The target was the LPS export ABC transporter periplasmic protein LptC, from Imperialibacter.

Target sequence: MSDMPLYEGPVMEIKDVVTLFSDSAKVRIRLEAPTQFEFENGDREFPDGVYIEFFEKDGTKSSTLRADRGEKNAKENLYKAEGNVVVISLLDGDELNTEELYWTPIKEEIFTDKFVTIRSEGEIHTGEGMTARQDFSSYSITKPTGTLTIDDPQ

Starting minibinder sequence: DPRDEIPVRLRVDPARDADGREVYDVEIALPWWSLLLESEQFELTRFTVDAPEDGPRVLEQRVAEIRALR

Predicted starting complex, target first:
């Protein structure tokens, strides 16, 4: 009888990771992570942070996403970002803050069922749940709970 | 069989980490990734590993993932 427990952890650990996803010879997504775990089933984890840049077809960087941790579910083709999630639109400076965010690259969408704060045009919009384009060109809060006007115009 | 071929690229270059230990800078590229099946799509990953055989091992995992989706 073996004294060792079954190993269910990653099969590989890689470091200082930069992943480029391109379409028709144009980079559409750049993902950076200090640490990436690879699992036998194709799942990936980013335990020490994840930073993602999104690009339009013309090469313009449209938005960024950062989180304290991330993971990829290989079966679902679904990424999850967790902990101090911040999405910034580089076009207009709109900013999303939440604790958990999903990303579906095939649909080019980000979404959550958690509380969100979106800073836009001198206002803070809050609510439970949100769906948006990954370039953050449009968003919809599922259950809006408030809008506050920022009285500091800095 | 050409239908079983997945075109891949692999580079493994010796390097040193911040502590002076021997590491290997790896670049792998696959022309297909499981998220986008309809166009000429690539996933190019650059990273470091502690052993030179770990680069090919990561590539083998990626190829196996693609084959499992077919």
């Amino acid at each position: 009888m073996s004294d060792m427990p079954l190993y269910e952890g990653p099969v590989m650990e890689i470091k200082d990771v930069v992943t480029l996803f391109s379409d028709s010879a144009k980079v559409r997504i750049r993902l950076e992570a200090p640490t990436q775990f690879e699992f036998e089933n194709g799942d990936r984890e980013f335990p020490d942070g994840v930073y993602i840049e999104f690009f339009e077809k013309d090469g313009t960087k449209s938005s960024t996403l950062r989180a304290d941790r991330g993971e990829k579910n290989a079966k679902e083709n679904l990424y999850k970002a967790e902990g101090n999630v911040v999405v910034i639109s580089l076009l207009d400076g709109d900013e999303l803050n939440t604790e958990e965010l999903y990303w579906t690259p095939i649909k080019e969408e980000i979404f959550t069922d958690k509380f969100v704060t979106i800073r836009s045009e001198g206002e803070i919009h809050t609510g439970e749940g949100m769906t948006a384009r990954q370039d953050f060109s449009s968003y919809s809060i599922t259950k809006p709970t408030g809008t506050l006007t920022i009285d500091d115009p800095q | 069989d050409p239908r079983d071929e997945i075109p891949v690229r692999l580079r493994v270059d010796p390097a040193r980490d911040a502590d002076g230990r021997e590491v290997y800078d790896v670049e792998i590229a696959l022309p297909w990734w499981s998220l986008l099946l309809e166009s000429e799509q690539f996933e190019l990953t650059r990273f470091t590993v502690d052993a030179p055989e770990d680069g090919p091992r990561v590539l083998e995992q990626r190829v196996a993932e693609i084959r499992a989706l077919r």

None of these binders was made or assayed; all structures and binding effects were computed.

The first step changed binder glutamate 43 to histidine and arginine 62 to valine, and predicted affinity decreased sharply. Glu43 had rested against the target's Thr19 and Phe21 and formed a salt bridge with its Arg44, while Arg62 had paired with its Glu38. The variant could not be placed reliably, perhaps because both charge pairs were removed. The starting design remained the current lead.

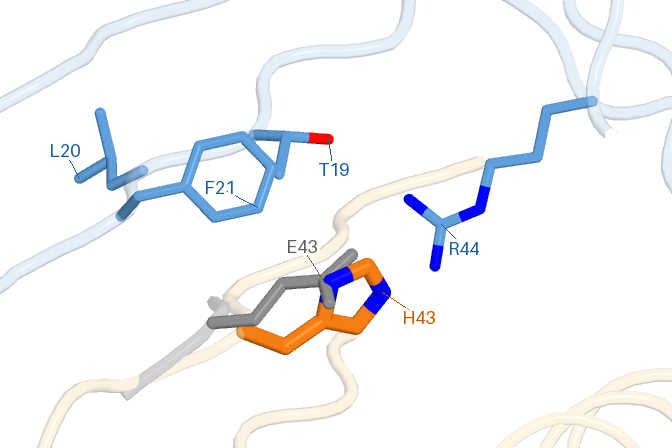
Glutamate 43 to histidine, overlaid on the starting pose near target Thr19, Phe21 and Arg44, with the old side chain gray, the new one orange and target residues blue. These views use one predicted model apiece and draw its polar contacts as dashes; only those that persist from model to model count as bonds in the text.

Next, leucine 35 to glutamine with arginine 46 to tyrosine was predicted to weaken binding greatly, leaving no dependable binding geometry. Leu35, in a binder loop, had leaned on target Ile106, and Arg46, in the third strand, had shared a backbone hydrogen bond with target Val18. A polar glutamine may have suited Ile106 poorly, but either mutation could have been responsible. Neither was kept.

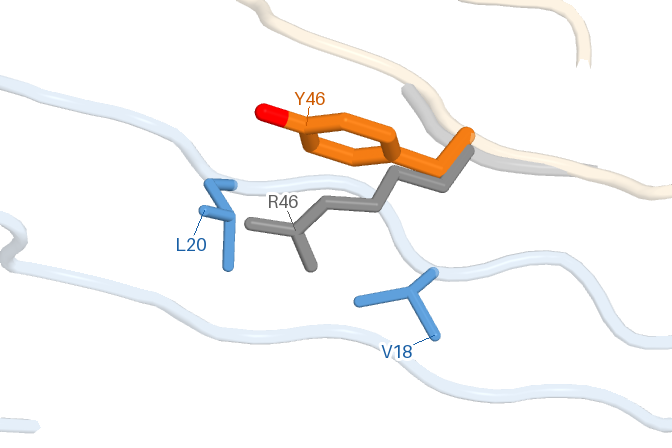
Arginine 46 to tyrosine, beside target Val18 and Leu20.

In step three, aspartate 54 to leucine and arginine 62 to histidine, both in the binder's helix, were together computed to be favorable. Asp54 had packed against target Met12, which Leu54 only grazed. His62 replaced the salt bridge to target Glu38 with a hydrogen bond, plausibly easing repulsion from the nearby target Arg44. That arginine gained a salt bridge with binder Glu65, and binder Gln61 reached the backbone of target Phe39. This became the current lead.

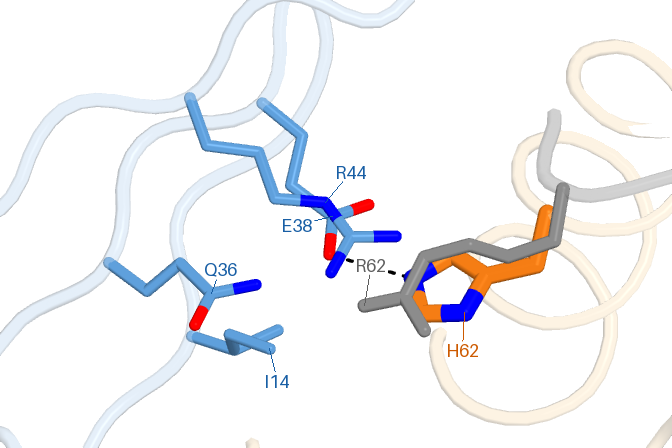
Arginine 62 to histidine, among target Ile14, Gln36, Glu38 and Arg44.

Changing serine 34 to glutamine and glutamine 41 to serine was predicted to destabilize the complex severely, and the pair was dropped. Ser34 had made a hydrogen bond through its backbone to target Asn77, and Gln41 had lain against target Asp23. Serine may have been too short to keep the latter contact, though there was no trustworthy structure to check.

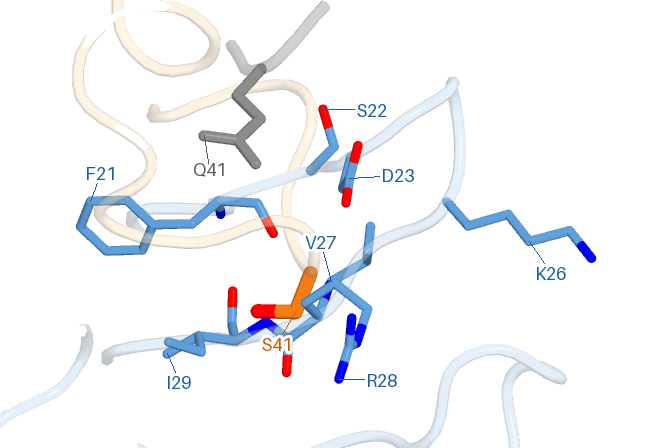
Glutamine 41 to serine, overlaid on the lead's pose near target Phe21, Ser22 and Asp23.

Step five, glutamate 40 to tryptophan with glutamine 61 to leucine, was expected to reduce affinity greatly. Binder Glu40 had paired backbone to backbone with target Ser24, while Gln61 had hydrogen-bonded to the main chain of the target's Phe39 and Glu40. A leucine side chain cannot make such bonds, which offered one explanation, but the variant's placement was uncertain. The current lead stood.

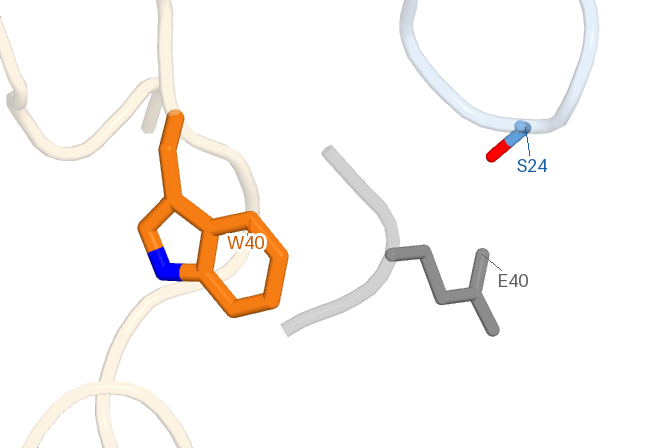
Glutamate 40 to tryptophan, overlaid on the lead's pose beside target Ser24.

With phenylalanine 42 to arginine and leucine 44 to glutamate, predicted affinity increased. These third-strand positions kept their backbone hydrogen bonds to target Ser22 and Leu20, respectively, and binder Thr45 picked up a hydrogen bond to target Thr19. The strand pairing apparently did not need hydrophobic side chains here, although the contacts said little about why charged ones helped. Both mutations were carried forward.

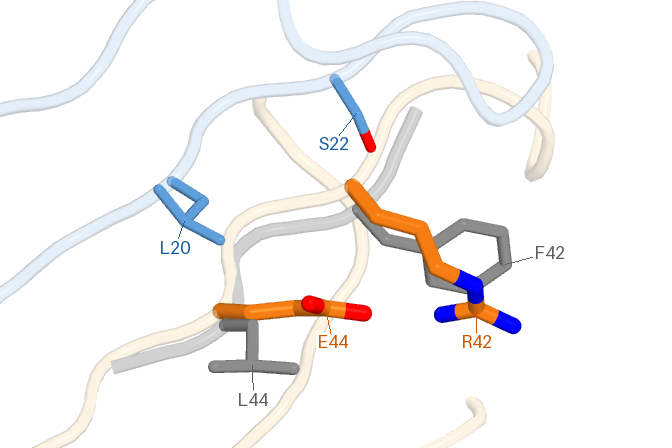
Phenylalanine 42 to arginine and leucine 44 to glutamate, with target Leu20 and Ser22.

Step seven returned leucine 54 to aspartate, which was predicted to strengthen binding and gave a new lead. Both residues packed against target Met12. Elsewhere, binder Leu36 met target Ile106 and binder Ser39 hydrogen-bonded to target Asp23, while binder Trp32 lost contact with target Phe21 and Ile29. The local contact did not explain the gain, but the result suggested that step three had owed its benefit to His62.

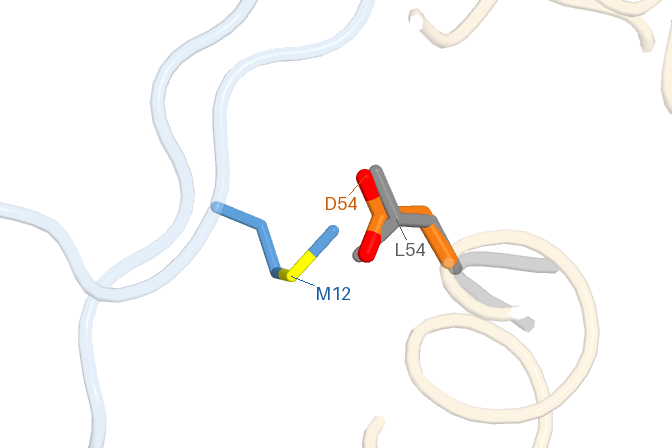
Leucine 54 to aspartate, next to target Met12.

Proline 31 to arginine, combined with glutamate 40 to tryptophan, was expected to enhance affinity, and both joined the current lead. Position 31, in the binder's second strand, had no persistent target contact before or after, and Trp40 kept the backbone bond to target Ser24, so the reason was unclear. Since tryptophan was accommodated here, Leu61 became the likelier cause of the loss in step five.

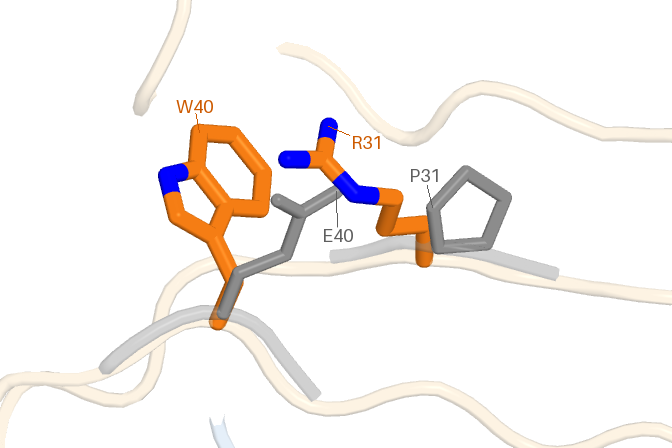
Glutamate 40 to tryptophan and proline 31 to arginine, with no target residue close enough to show.

Step nine, arginine 42 to glutamine and glutamate 44 to valine, left predicted affinity essentially unchanged. The backbone bonds to target Ser22 and Leu20 persisted, as they had with the original hydrophobic pair. The two charges therefore seemed dispensable when replaced together, but the current lead kept them.

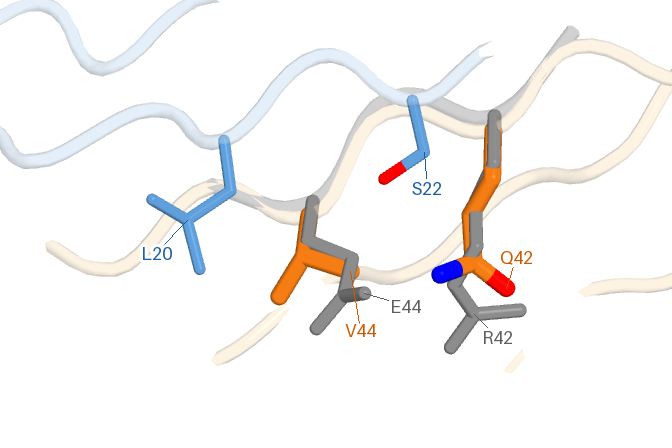
Arginine 42 to glutamine and glutamate 44 to valine, alongside target Leu20 and Ser22.

Leucine 36 to phenylalanine with glutamate 44 to lysine was computed to be highly unfavorable and was discarded. Leu36 had nestled against target Ile106, and Glu44 had paired with the backbone of target Leu20. The larger ring may have fitted poorly, or lysine may have crowded positive charge between the binder's Arg42 and Arg46. Without a credible bound structure, both ideas remained conjecture.

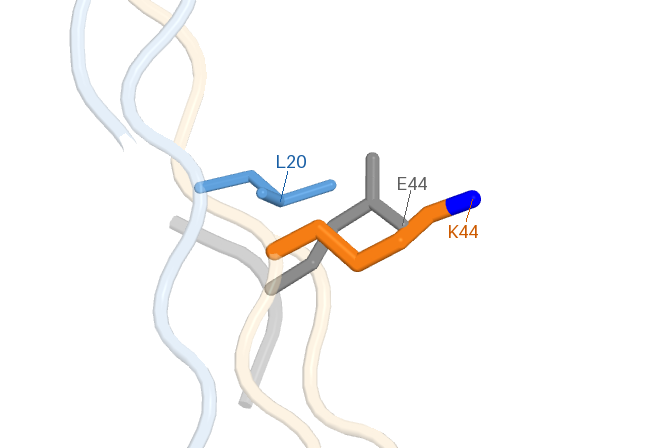
Glutamate 44 to lysine, near target Leu20.

The single mutation glutamine 41 to arginine was predicted to weaken binding. Gln41 had both packed against target Asp23 and hydrogen-bonded to it, whereas arginine kept only the packing and formed no salt bridge despite its opposite charge. The shorter amide probably fitted the local geometry better, and it was retained.

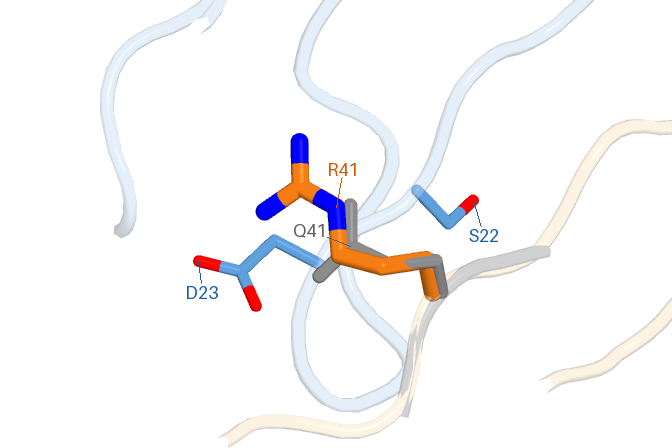
Glutamine 41 to arginine, with target Ser22 and Asp23.

Step twelve changed glutamate 44 to histidine and valine 58 to tyrosine, and predicted affinity decreased. His44 preserved the backbone bond to target Leu20. In the helix, Val58 had touched only target Met12, while tyrosine also reached Ile14 and Glu38. Binder Thr45 and Val49 gained contacts with target Thr19 and Ile14, respectively. However, Gln61 lost its bond to the backbone of target Glu40, and Glu65 its salt bridge with target Arg44. The extra packing seemingly did not repay those polar losses, so the lead was unchanged.

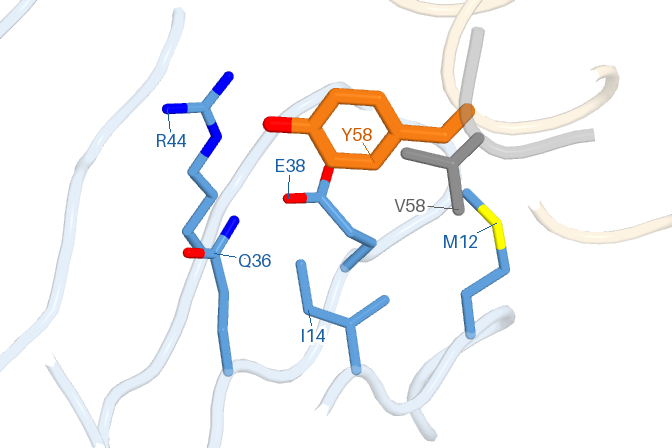
Valine 58 to tyrosine, among target Met12, Ile14, Glu38 and Arg44.

Serine 39 to alanine and threonine 48 to glycine, at opposite ends of the third strand, were together expected to reduce affinity sharply. Ser39 had hydrogen-bonded to target Asp23, and Thr48 had held target Lys15 through packing and a backbone bond. Removing a hydroxyl at one end and adding flexibility at the other may have frayed the pairing. No clear binding mode emerged, and neither mutation was adopted.

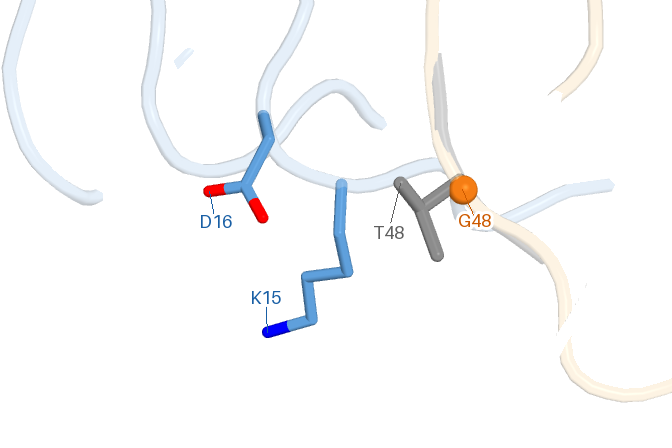
Threonine 48 to glycine, overlaid on the lead's pose by target Lys15 and Asp16.

Glutamine 61 to leucine with histidine 62 to arginine was predicted to destabilize the complex greatly, and the binder had no reliable placement. Gln61 had hydrogen-bonded to the backbone of target Phe39 and Glu40, and His62 to target Glu38. Losing the amide, restoring a positive charge near target Arg44, or both could have accounted for this. The current lead held.

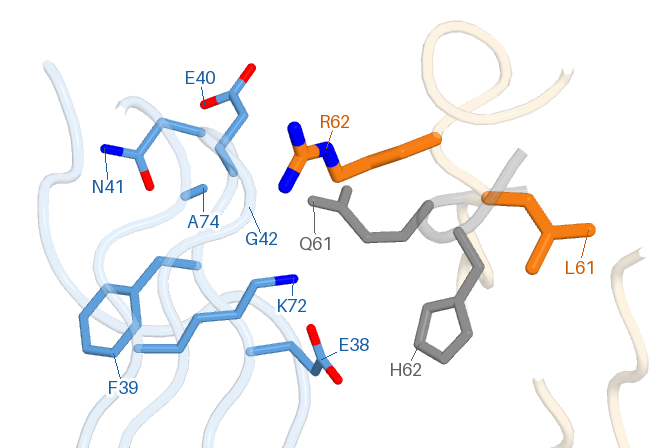
Glutamine 61 to leucine and histidine 62 to arginine, with target Glu38, Phe39 and Glu40.

Threonine 48 to lysine plus glutamate 65 to tryptophan was computed to be roughly neutral and was not carried forward. Lys48 kept the contacts with target Lys15 and added packing and a salt bridge with target Asp16. Trp65 stayed against target Gly42 and gave up the salt bridge to target Arg44, but replaced a like-charge approach to target Glu38 with packing and bonded to the backbone of target Glu40. Binder His62 also packed against Glu38, while Gln61 lost its bond to target Phe39. Gains and losses may have canceled.

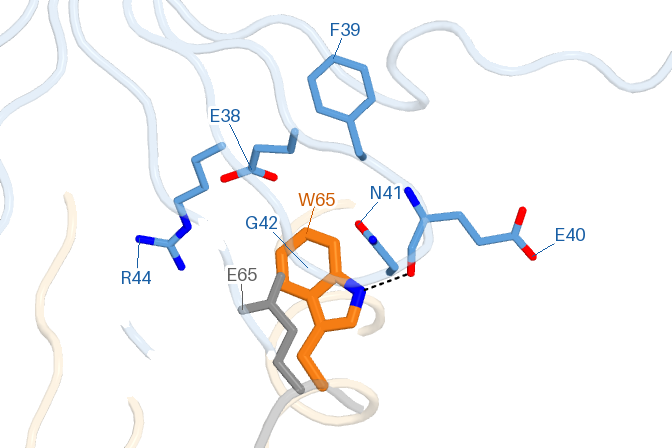
Glutamate 65 to tryptophan, near target Glu38, Glu40, Gly42 and Arg44.

With glutamate 44 to valine and glutamine 61 to tyrosine, predicted affinity decreased steeply, and the pair was set aside. Glu44 had bonded to the backbone of target Leu20, and Gln61 to that of target Phe39 and Glu40; the new contacts could not be established. Because Val44 had been tolerated in step nine, albeit beside Gln42, replacing the amide at 61 with a bulky ring was the more probable cause.

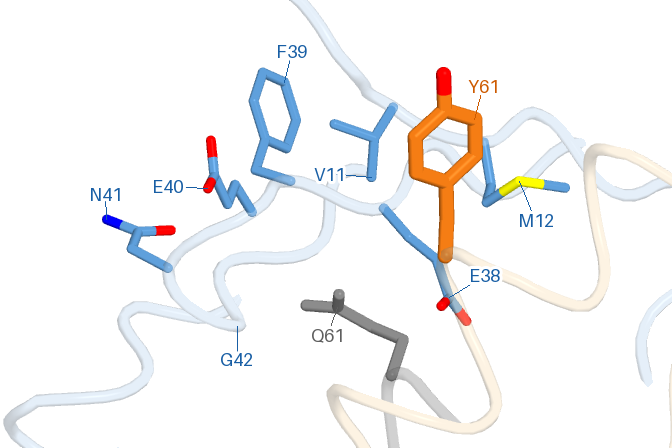
Glutamine 61 to tyrosine, overlaid on the lead's pose near target Val11, Met12, Phe39 and Glu40.

The best design overall was the lead from step eight, with a confidently modelled interface and far higher predicted affinity than the start. It carried proline 31 to arginine, glutamate 40 to tryptophan, phenylalanine 42 to arginine, leucine 44 to glutamate and arginine 62 to histidine.

Final sequence: DPRDEIPVRLRVDPARDADGREVYDVEIALRWWSLLLESWQREETRFTVDAPEDGPRVLEQHVAEIRALR

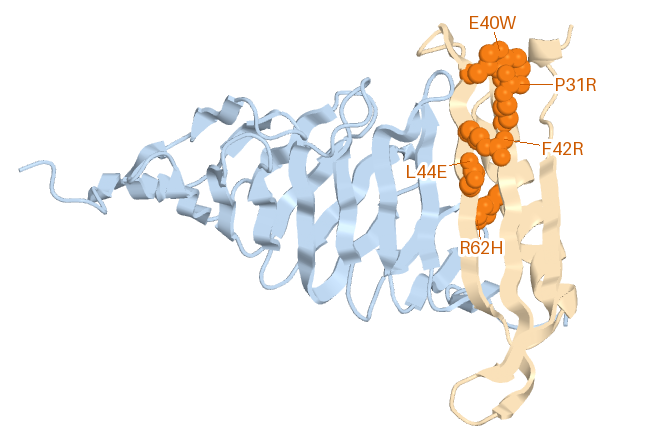
The final complex, with the target pale blue, the binder pale orange and side chains that differ from the start as orange spheres.

The predictions favored a binder strand that paired its backbone at positions 40, 42, 44, 46 and 48 with the target's Ser24, Ser22, Leu20, Val18 and Lys15. Several of those positions accepted quite different side chains. Around them, the preferred design offered neutral hydrogen-bonding groups at 39 and 41 for target Asp23, an acid at 43 for target Arg44, and hydrophobic residues at 36 for target Ile106 and at 47 for target Ile14 and Val17. Of these, only position 41 was probed alone.

On the binder's helix, the predictions favored aspartate over leucine at 54 and a compact valine at 58, both against target Met12, with glutamine at 61 for the target's backbone and histidine at 62 for target Glu38. They argued against arginine at 41 and, on the less direct evidence of paired mutations, against trimming the side chains at the strand's ends, adding bulk at 58 at the expense of polar bonds, or replacing Gln61 with leucine or tyrosine.